Student: The target is a bacterial DUF4242 domain-containing protein, with this sequence: MQKYMVSHQLPSGLTREQICQVAEASQQGPEVLGYRSFINLSEGKAFCVLEADSREALAAWFDKLELPYDDIIPVEFEGERGVIEEVMALSTT

The starting binder is a nanobody: QLQLVESGGGLVQAGGSMRLSCAASRNGRIVAMGWHRQAPGKQRELVAKIYGKFPFYADSVKGRFTISRDNTKNTVYLQMNSLKVEDTAVYYCAALVQGEPDAYWGQGTQVTVSS

A model of the two together, with the target as the first chain:
């Protein structure tokens, strides 16, 4: 599986409980596993890193949920406090 | 520009049912749709919204109202069952379009529940 970053526009007025409900349903699928999310409810934005077998598998998963998204991009590098490291591809057999 | 056209309002007896429809015009990807209502002398309040396949409801209508969206039409429905006099209000459709910060609103449809 590979890491992908997905950007979403959120409707206004979602509560923490409501976004948790969406996340629980959307970040665990047959070929999709949530890794980390960055969410601002007041600005209506979410950036989610998920692991998936392909960009196409992840797109099909969101289409199945009818969950709109702005972009899906592969994560090549990750940075933490200014230290940039290459993302290791997850092994699948 | 997006236009929202509500239909299905009217007069109904308490305990009855009514279905509201809201059709969005063409153009633009719609992120979410929903219904708000405003009773006389009260502030407009959220009734229900639908984001993807995920419906959300105000506590006052949970178990009685169902929001749904037709995947092939930009149309949202509100099925209102077990109606109460307190549900009397003007019901407004709202839609959020991708890339636009402000929601679009319909003109409203009157729902009157008589005892």
């Amino acid at each position: 599986m590979q890491k992908y970053m997905v950007s979403h526009q959120l409707p206004s007025g979602l509560t923490r409980e409501q976004i948790c409900q969406v996340a629980e349903a959307s970040q665990q699928g047959p070929e999709v596993l949530g890794y980390r999310s960055f969410i601002n409810l007041s600005e209506g934005k979410a950036f989610c890193v998920l692991e998936a077998d392909s960009r196409e598998a992840l797109a099909a998963w969101f289409d199945k949920l009818e969950l709109p998204y702005d972009d899906i991009i592969p994560v090549e590098f990750e940075g933490e406090r200014g230290v940039i490291e290459e993302v290791m591809a997850l092994s699948t057999t | 520009q997006l236009q929202l056209v509500e239909s299905g309002g009217g007069l109904v007896q308490a305990g009855g049912s009514m279905r509201l429809s809201c059709a969005a015009s063409r153009n633009g990807r719609i992120v979410a749709m929903g219904w708000h209502r405003q009773a006389p002398g009260k502030q407009r309040e959220l009734v229900a919204k639908i984001y993807g396949k995920f419906p959300f409801y105000a506590d006052s209508v949970k178990g009685r109202f169902t929001i749904s969206r037709d995947n092939t039409k930009n149309t949202v429905y509100l099925q209102m069952n077990s109606l109460k006099v307190e549900d009397t209000a003007v019901y407004y459709c709202a839609a959020l379009v991708q890339g636009e910060p402000d929601a679009y609103w319909g003109q409203g449809t009157q729902v009157t529940v008589s005892s």

Where do they meet?

Tutor: On a largely hydrophobic patch, where target loop residues L10, P11, L14, L67 and P68 join helical V22 and A25, with polar Q9, S12, Q18, E66 and D70 alongside. The binder's CDR2 lays Y51, F54 and F56 on this patch, while CDR1 and CDR3 gather around target Q9 and P11. Numbering runs sequentially along each chain rather than following an antibody scheme. Every structure and outcome here is a computed prediction, untested by experiment.

Student: In what direction, if any, would the binder substitutions V31I+Y51F+K53S+F56Y move predicted binding?

Tutor: Downward. I31 keeps valine's contacts, but the rings at 51 and 56 both lose target V22. S53 still hydrogen bonds to the target backbone, though it gives up the bond to K64 and the packing against L65. Thinner hydrophobic packing may be the cost, but no single substitution can be blamed.

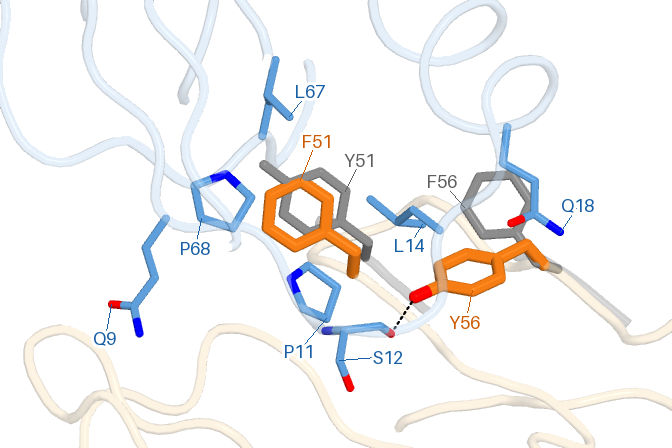
Y51F and F56Y, with old side chains gray and new ones orange, near target P11, L14, Q18, L67 and P68 in blue. In every panel, a dashed line is a polar contact in that particular model; the description keeps to bonds found in a majority of the models.

Student: What's the predicted effect of K49L+Y51V+K53Y+F56T on binding?

Tutor: Strongly negative. The mutant has no reliable placement on the target. It removes the rings covering target P11, L14 and V22, and the lysines that bond to the backbone of target S12, G13 and K64, plausibly stripping CDR2 of much of its grip.

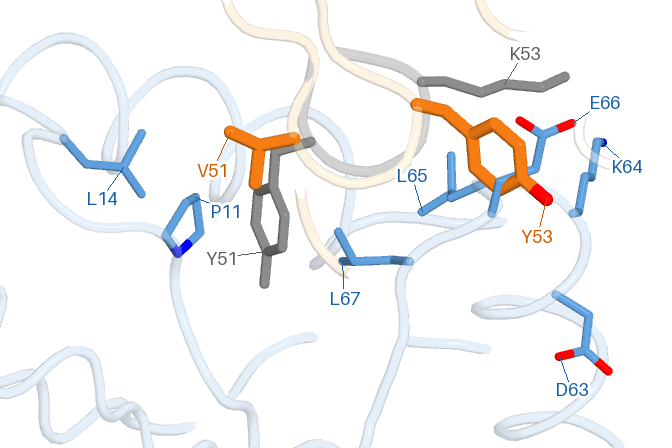
Y51V and K53Y, laid onto the starting pose, near target P11, L14, K64, L65 and E66.

Student: Is modelled binding impaired by V31I+Y51F+V97T+Q98L?

Tutor: Yes, severely, and the new contacts are too uncertain to describe. Leucine's side chain cannot hydrogen bond to target D70 as binder Q98 can, and F51 lacks tyrosine's hydroxyl. Either could matter, as could the accompanying substitutions.

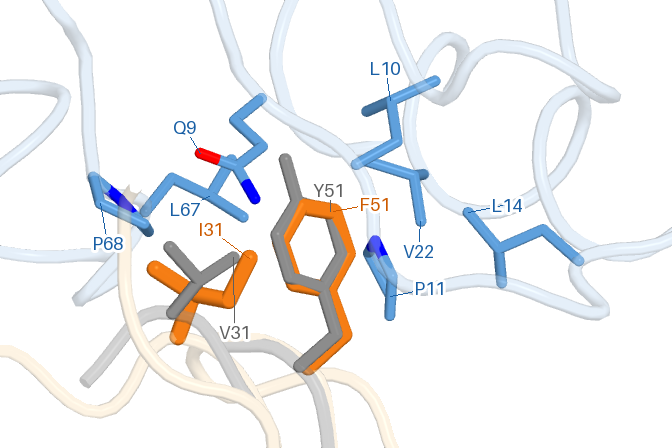
Y51F and V31I beside target Q9, P11, V22, L67 and P68.

Student: Which way, if any, would E100T move predicted binding?

Tutor: Neither; it stays about level. Binder position 100 bonds to target Q9 through its backbone, which threonine does too, so the side chain seems to matter little in this exchange. Binder K53 loses its bond to target K64 without evident cost. The start remains the best design so far.

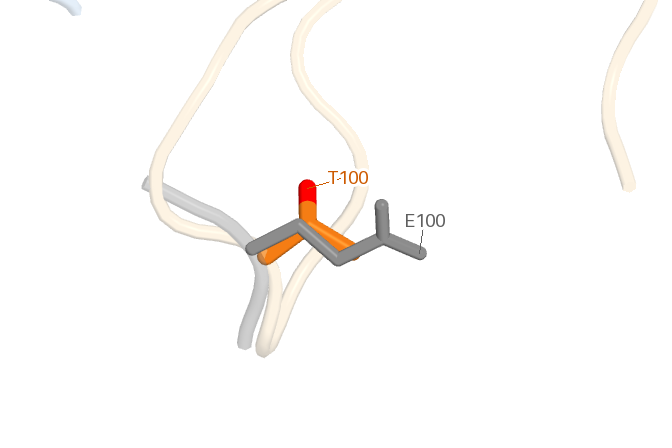
E100T, with no target residue close enough to be drawn.

Student: What's the expected effect of F56Q on binding?

Tutor: Negative. Phenylalanine rests against target L14, Q18 and V22. Glutamine keeps Q18 and hydrogen bonds to target T15, but leaves L14 and V22, and neighboring contacts shift. The new polar bond apparently cannot repay the loss of a ring on hydrophobic surface.

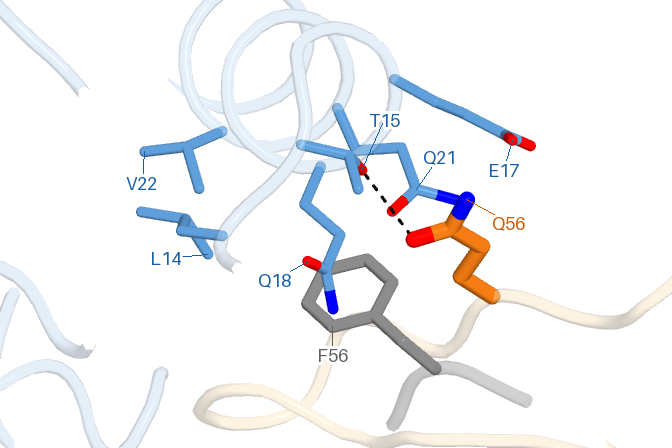
F56Q among target L14, T15, Q18, Q21 and V22.

Student: Is binding predicted to suffer with V31S+Y51M+F56V+L96Q?

Tutor: Yes, greatly, and no dependable complex emerges. Binder V31 and L96, which sit against target Q9 and the nearby prolines, turn polar, while two aromatic rings disappear. Together these changes probably remove too much nonpolar surface.

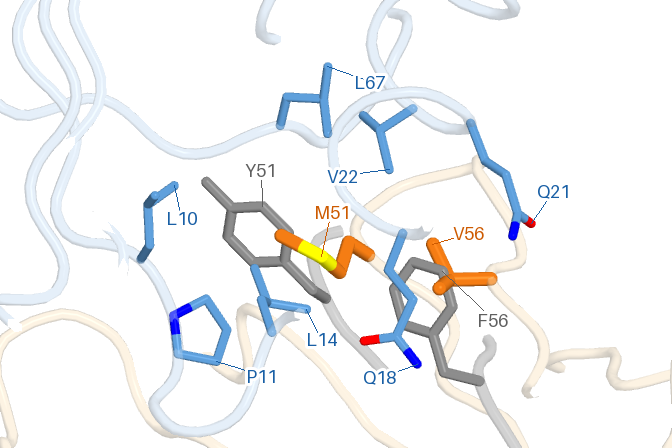
Y51M and F56V near target L10, P11, L14, Q18 and V22.

Student: Where would Y51F+G52V+V97R+E100Y take computed binding?

Tutor: Far downward, with no trustworthy pose to explain why. Binder G52 only grazes target L65, E66 and L67, but valine there might crowd them or restrict the loop's shape. With the other substitutions present, that remains a guess.

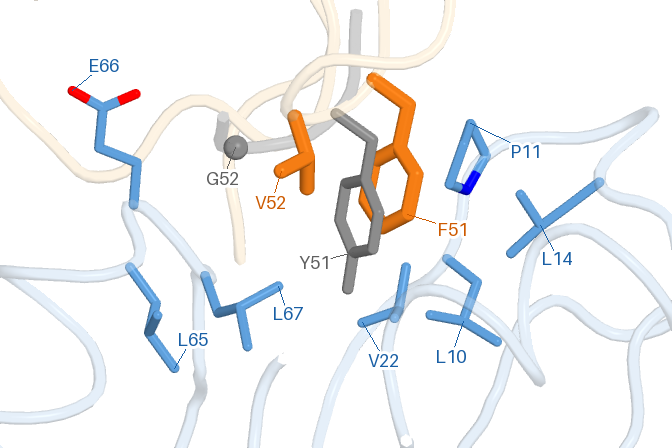
Y51F and G52V near target P11, V22, L65, E66 and L67.

Student: What's the predicted effect of Y51A alone?

Tutor: Strongly negative. The tyrosine spans target L10, P11, V22, L67 and P68, joining two loops and a helix. Alanine's methyl group cannot fill that space, and the binder no longer settles convincingly on the target. Since nothing else is substituted, this points to Y51 as a central anchor.

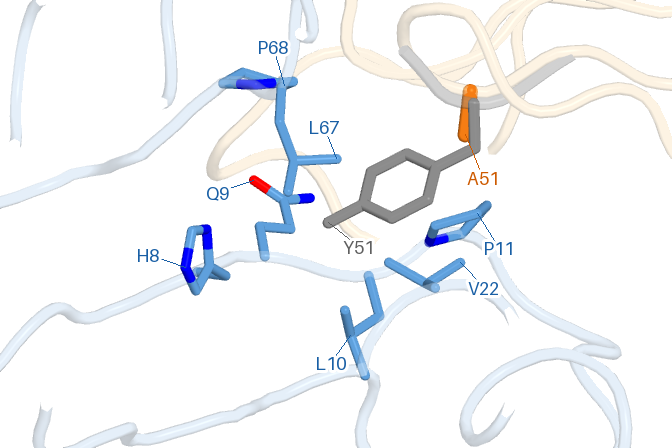
Y51A, laid onto the starting pose, with target L10, P11, V22, L67 and P68.

Student: Does A32R impair modelled binding?

Tutor: Yes, badly. The small alanine sits directly against target P11. The mutant's placement is uncertain, but a long, charged arginine is likely a poor fit for a close contact with a nonpolar proline ring.

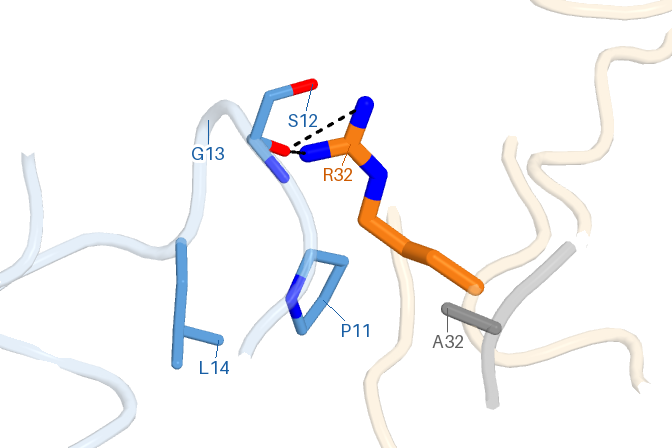
A32R beside target P11, S12, G13 and L14.

Student: In what direction would K53E+F54Y+F56W+L96I move predicted binding?

Tutor: Sharply downward, leaving no credible bound arrangement. Glutamate at 53 would put a negative charge beside target E66, and the larger rings at 54 and 56 may not fit around target V22. These are inferences, and the individual effects cannot be separated.

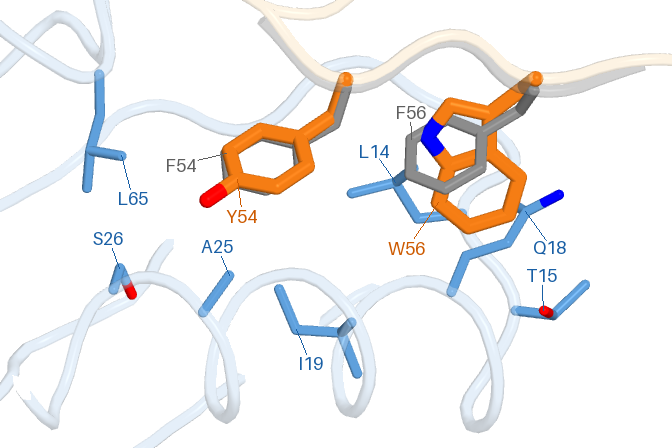
F54Y and F56W, laid onto the starting pose, near target L14, Q18, A25 and L65.

Student: What's the computed effect of K53L on binding?

Tutor: Negative. Leucine keeps the backbone pairing with target L65 and the packing against L65 and E66, but loses the hydrogen bond to target K64's backbone. That bond also disappears harmlessly with E100T, so it is unlikely to be the whole explanation. Losing a positive charge near target E66 may contribute, as may shifts elsewhere, including binder K49's lost bond to target S12.

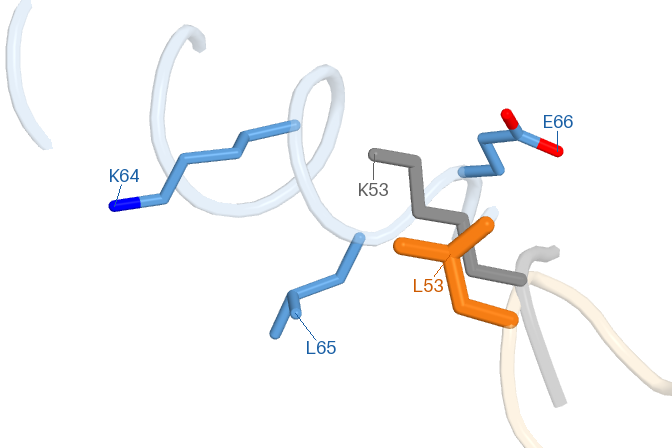
K53L next to target K64, L65 and E66.

Student: Is predicted binding impaired by G99L?

Tutor: Yes, impaired. The backbone hydrogen bond to target Q9 survives, so the contacts don't explain it. Glycine may permit a CDR3 conformation that leucine makes less favorable.

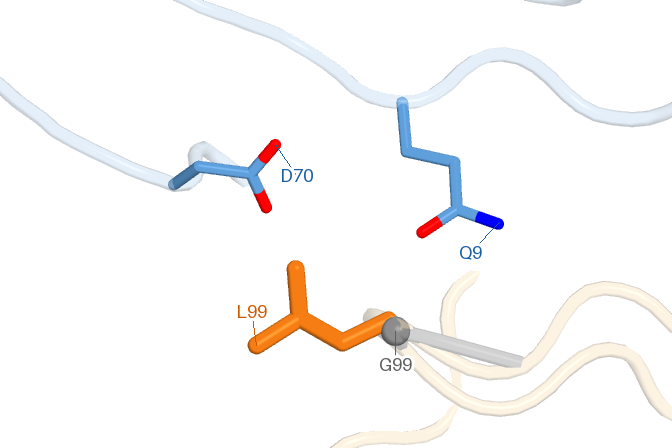
G99L near target Q9 and D70.

Student: Which way would A32S+Y51F+Q98L+E100D shift expected binding?

Tutor: Steeply downward, and the complex is left undefined. Serine brings a polar group to the contact with target P11, and Q98L removes the side chain that bonds to target D70. Every mutant containing Y51F fares worse, but it always has company, so the hydroxyl's own importance is unresolved.

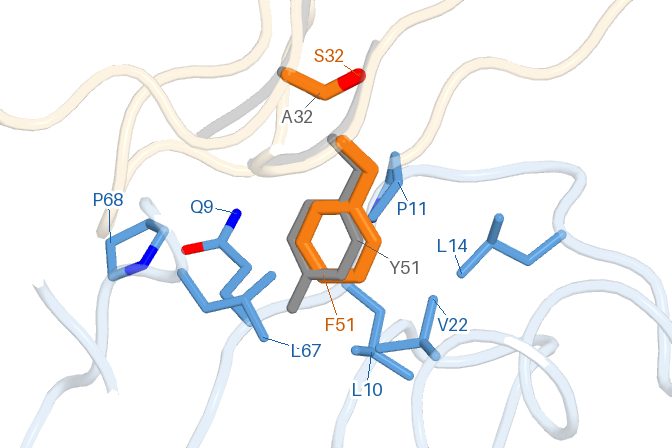
Y51F and A32S near target L10, P11, V22, L67 and P68.

Student: What's the modelled effect of V31R on binding?

Tutor: Strongly negative. Valine nestles against target Q9 and P68, whereas arginine yields no reliable pose. Its length and charge probably don't suit that space. The start is still the best design so far.

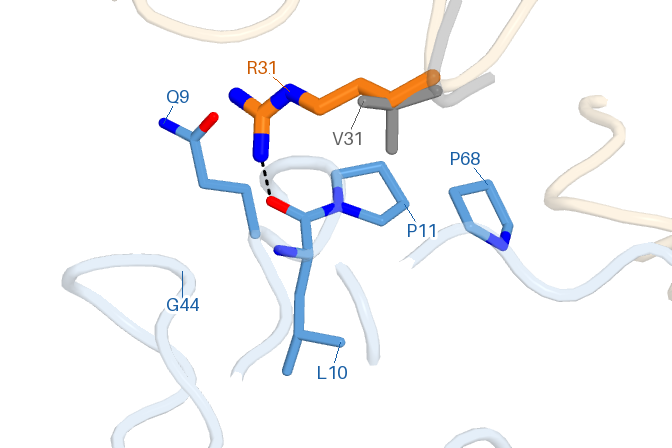
V31R near target Q9, L10, P11, G44 and P68.

Student: Is predicted binding impaired by A32V?

Tutor: Not at all; it's enhanced. Valine keeps the contact with target P11. Elsewhere, binder K49 trades its bond to target S12 for one to Q18, binder Y51 exchanges target L10 for L14, and binder K53 forms a salt bridge with target E66, though binder V31 loses target Q9. Given A32R, the position seems to welcome a little more nonpolar bulk but not a long, charged chain. A32V is carried forward in the best design so far.

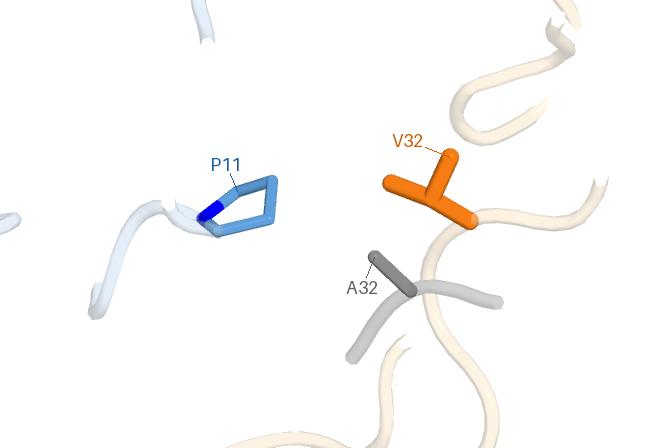
A32V beside target P11.

Student: On that background, where would G28V+R29V+L96E+P101K move predicted binding?

Tutor: Upward, so all four are kept. In the A32V design, binder L96 only brushes target P11 and S12; glutamate packs against both and hydrogen bonds to S12's side chain and backbone. A carboxylate suits the hydroxyl and amide donors there. Binder V29 meets target P68, where R29 has no steady contact in that background, and binder Q98 gains bonds to target D70 and the Y69 backbone. Meanwhile, binder V28 makes no steady contact, position 101 loses its backbone bond to target S12, and the K53 salt bridge goes. The E96 bonds are a plausible reason for the gain, but no mutant isolates them.

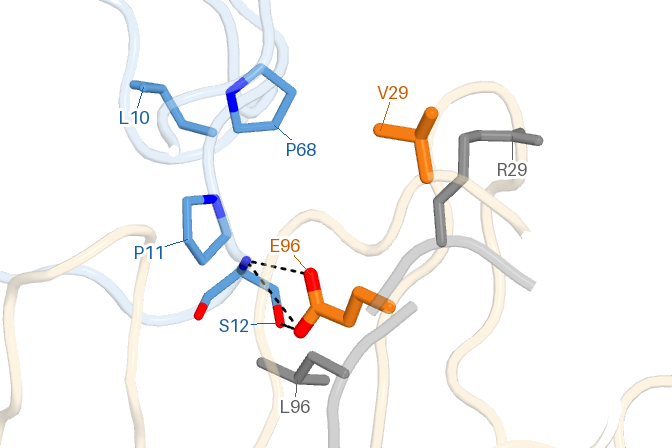
L96E and R29V with target L10, P11, S12 and P68.

Student: Which design ranks best overall?

Tutor: The one carrying G28V+R29V+A32V+L96E+P101K, which has a confidently modelled interface and is predicted to bind far better than the start: QLQLVESGGGLVQAGGSMRLSCAASRNVVIVVMGWHRQAPGKQRELVAKIYGKFPFYADSVKGRFTISRDNTKNTVYLQMNSLKVEDTAVYYCAAEVQGEKDAYWGQGTQVTVSS

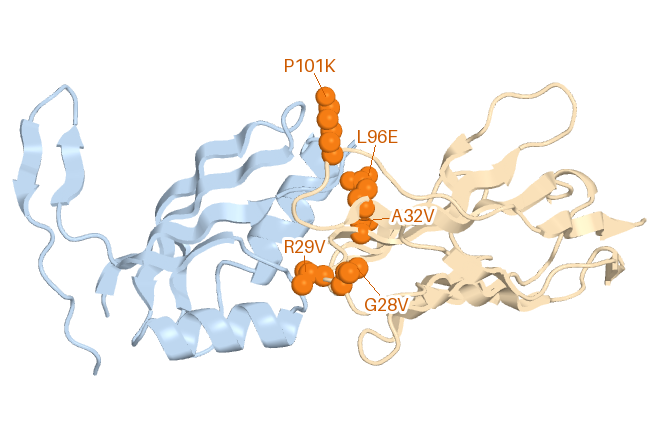
The whole final complex, with the target pale blue, the binder pale orange, and side chains that differ from the start as orange spheres.

Student: So what does this target want from a binder?

Tutor: The predictions favor an aromatic core in CDR2: Y51 across target L10, P11, V22 and L67, F54 against target V22, A25 and L67, and F56 against target Q18 and V22. Single substitutions support the rings at 51 and 56, while the case for F54 rests mainly on its contacts. In CDR1 they favor compact hydrophobic side chains against the target's prolines, with valines at 31 and 32 on P11 and, less certainly, at 29 on P68.

Around that core, the favored design supplies polar partners: binder K49 for target G13 and Q18, binder K53 for the backbone of target K64 and L65, binder N71 for target E66, binder E96 for target S12, and binder Q98 for target Y69 and D70. Glycine is preferred to leucine at binder position 99, while 100 tolerates threonine. The predictions argue against arginine at 31 or 32, shrinking 51 to alanine, leucine at 53, glutamine at 56, and replacing several core residues at once.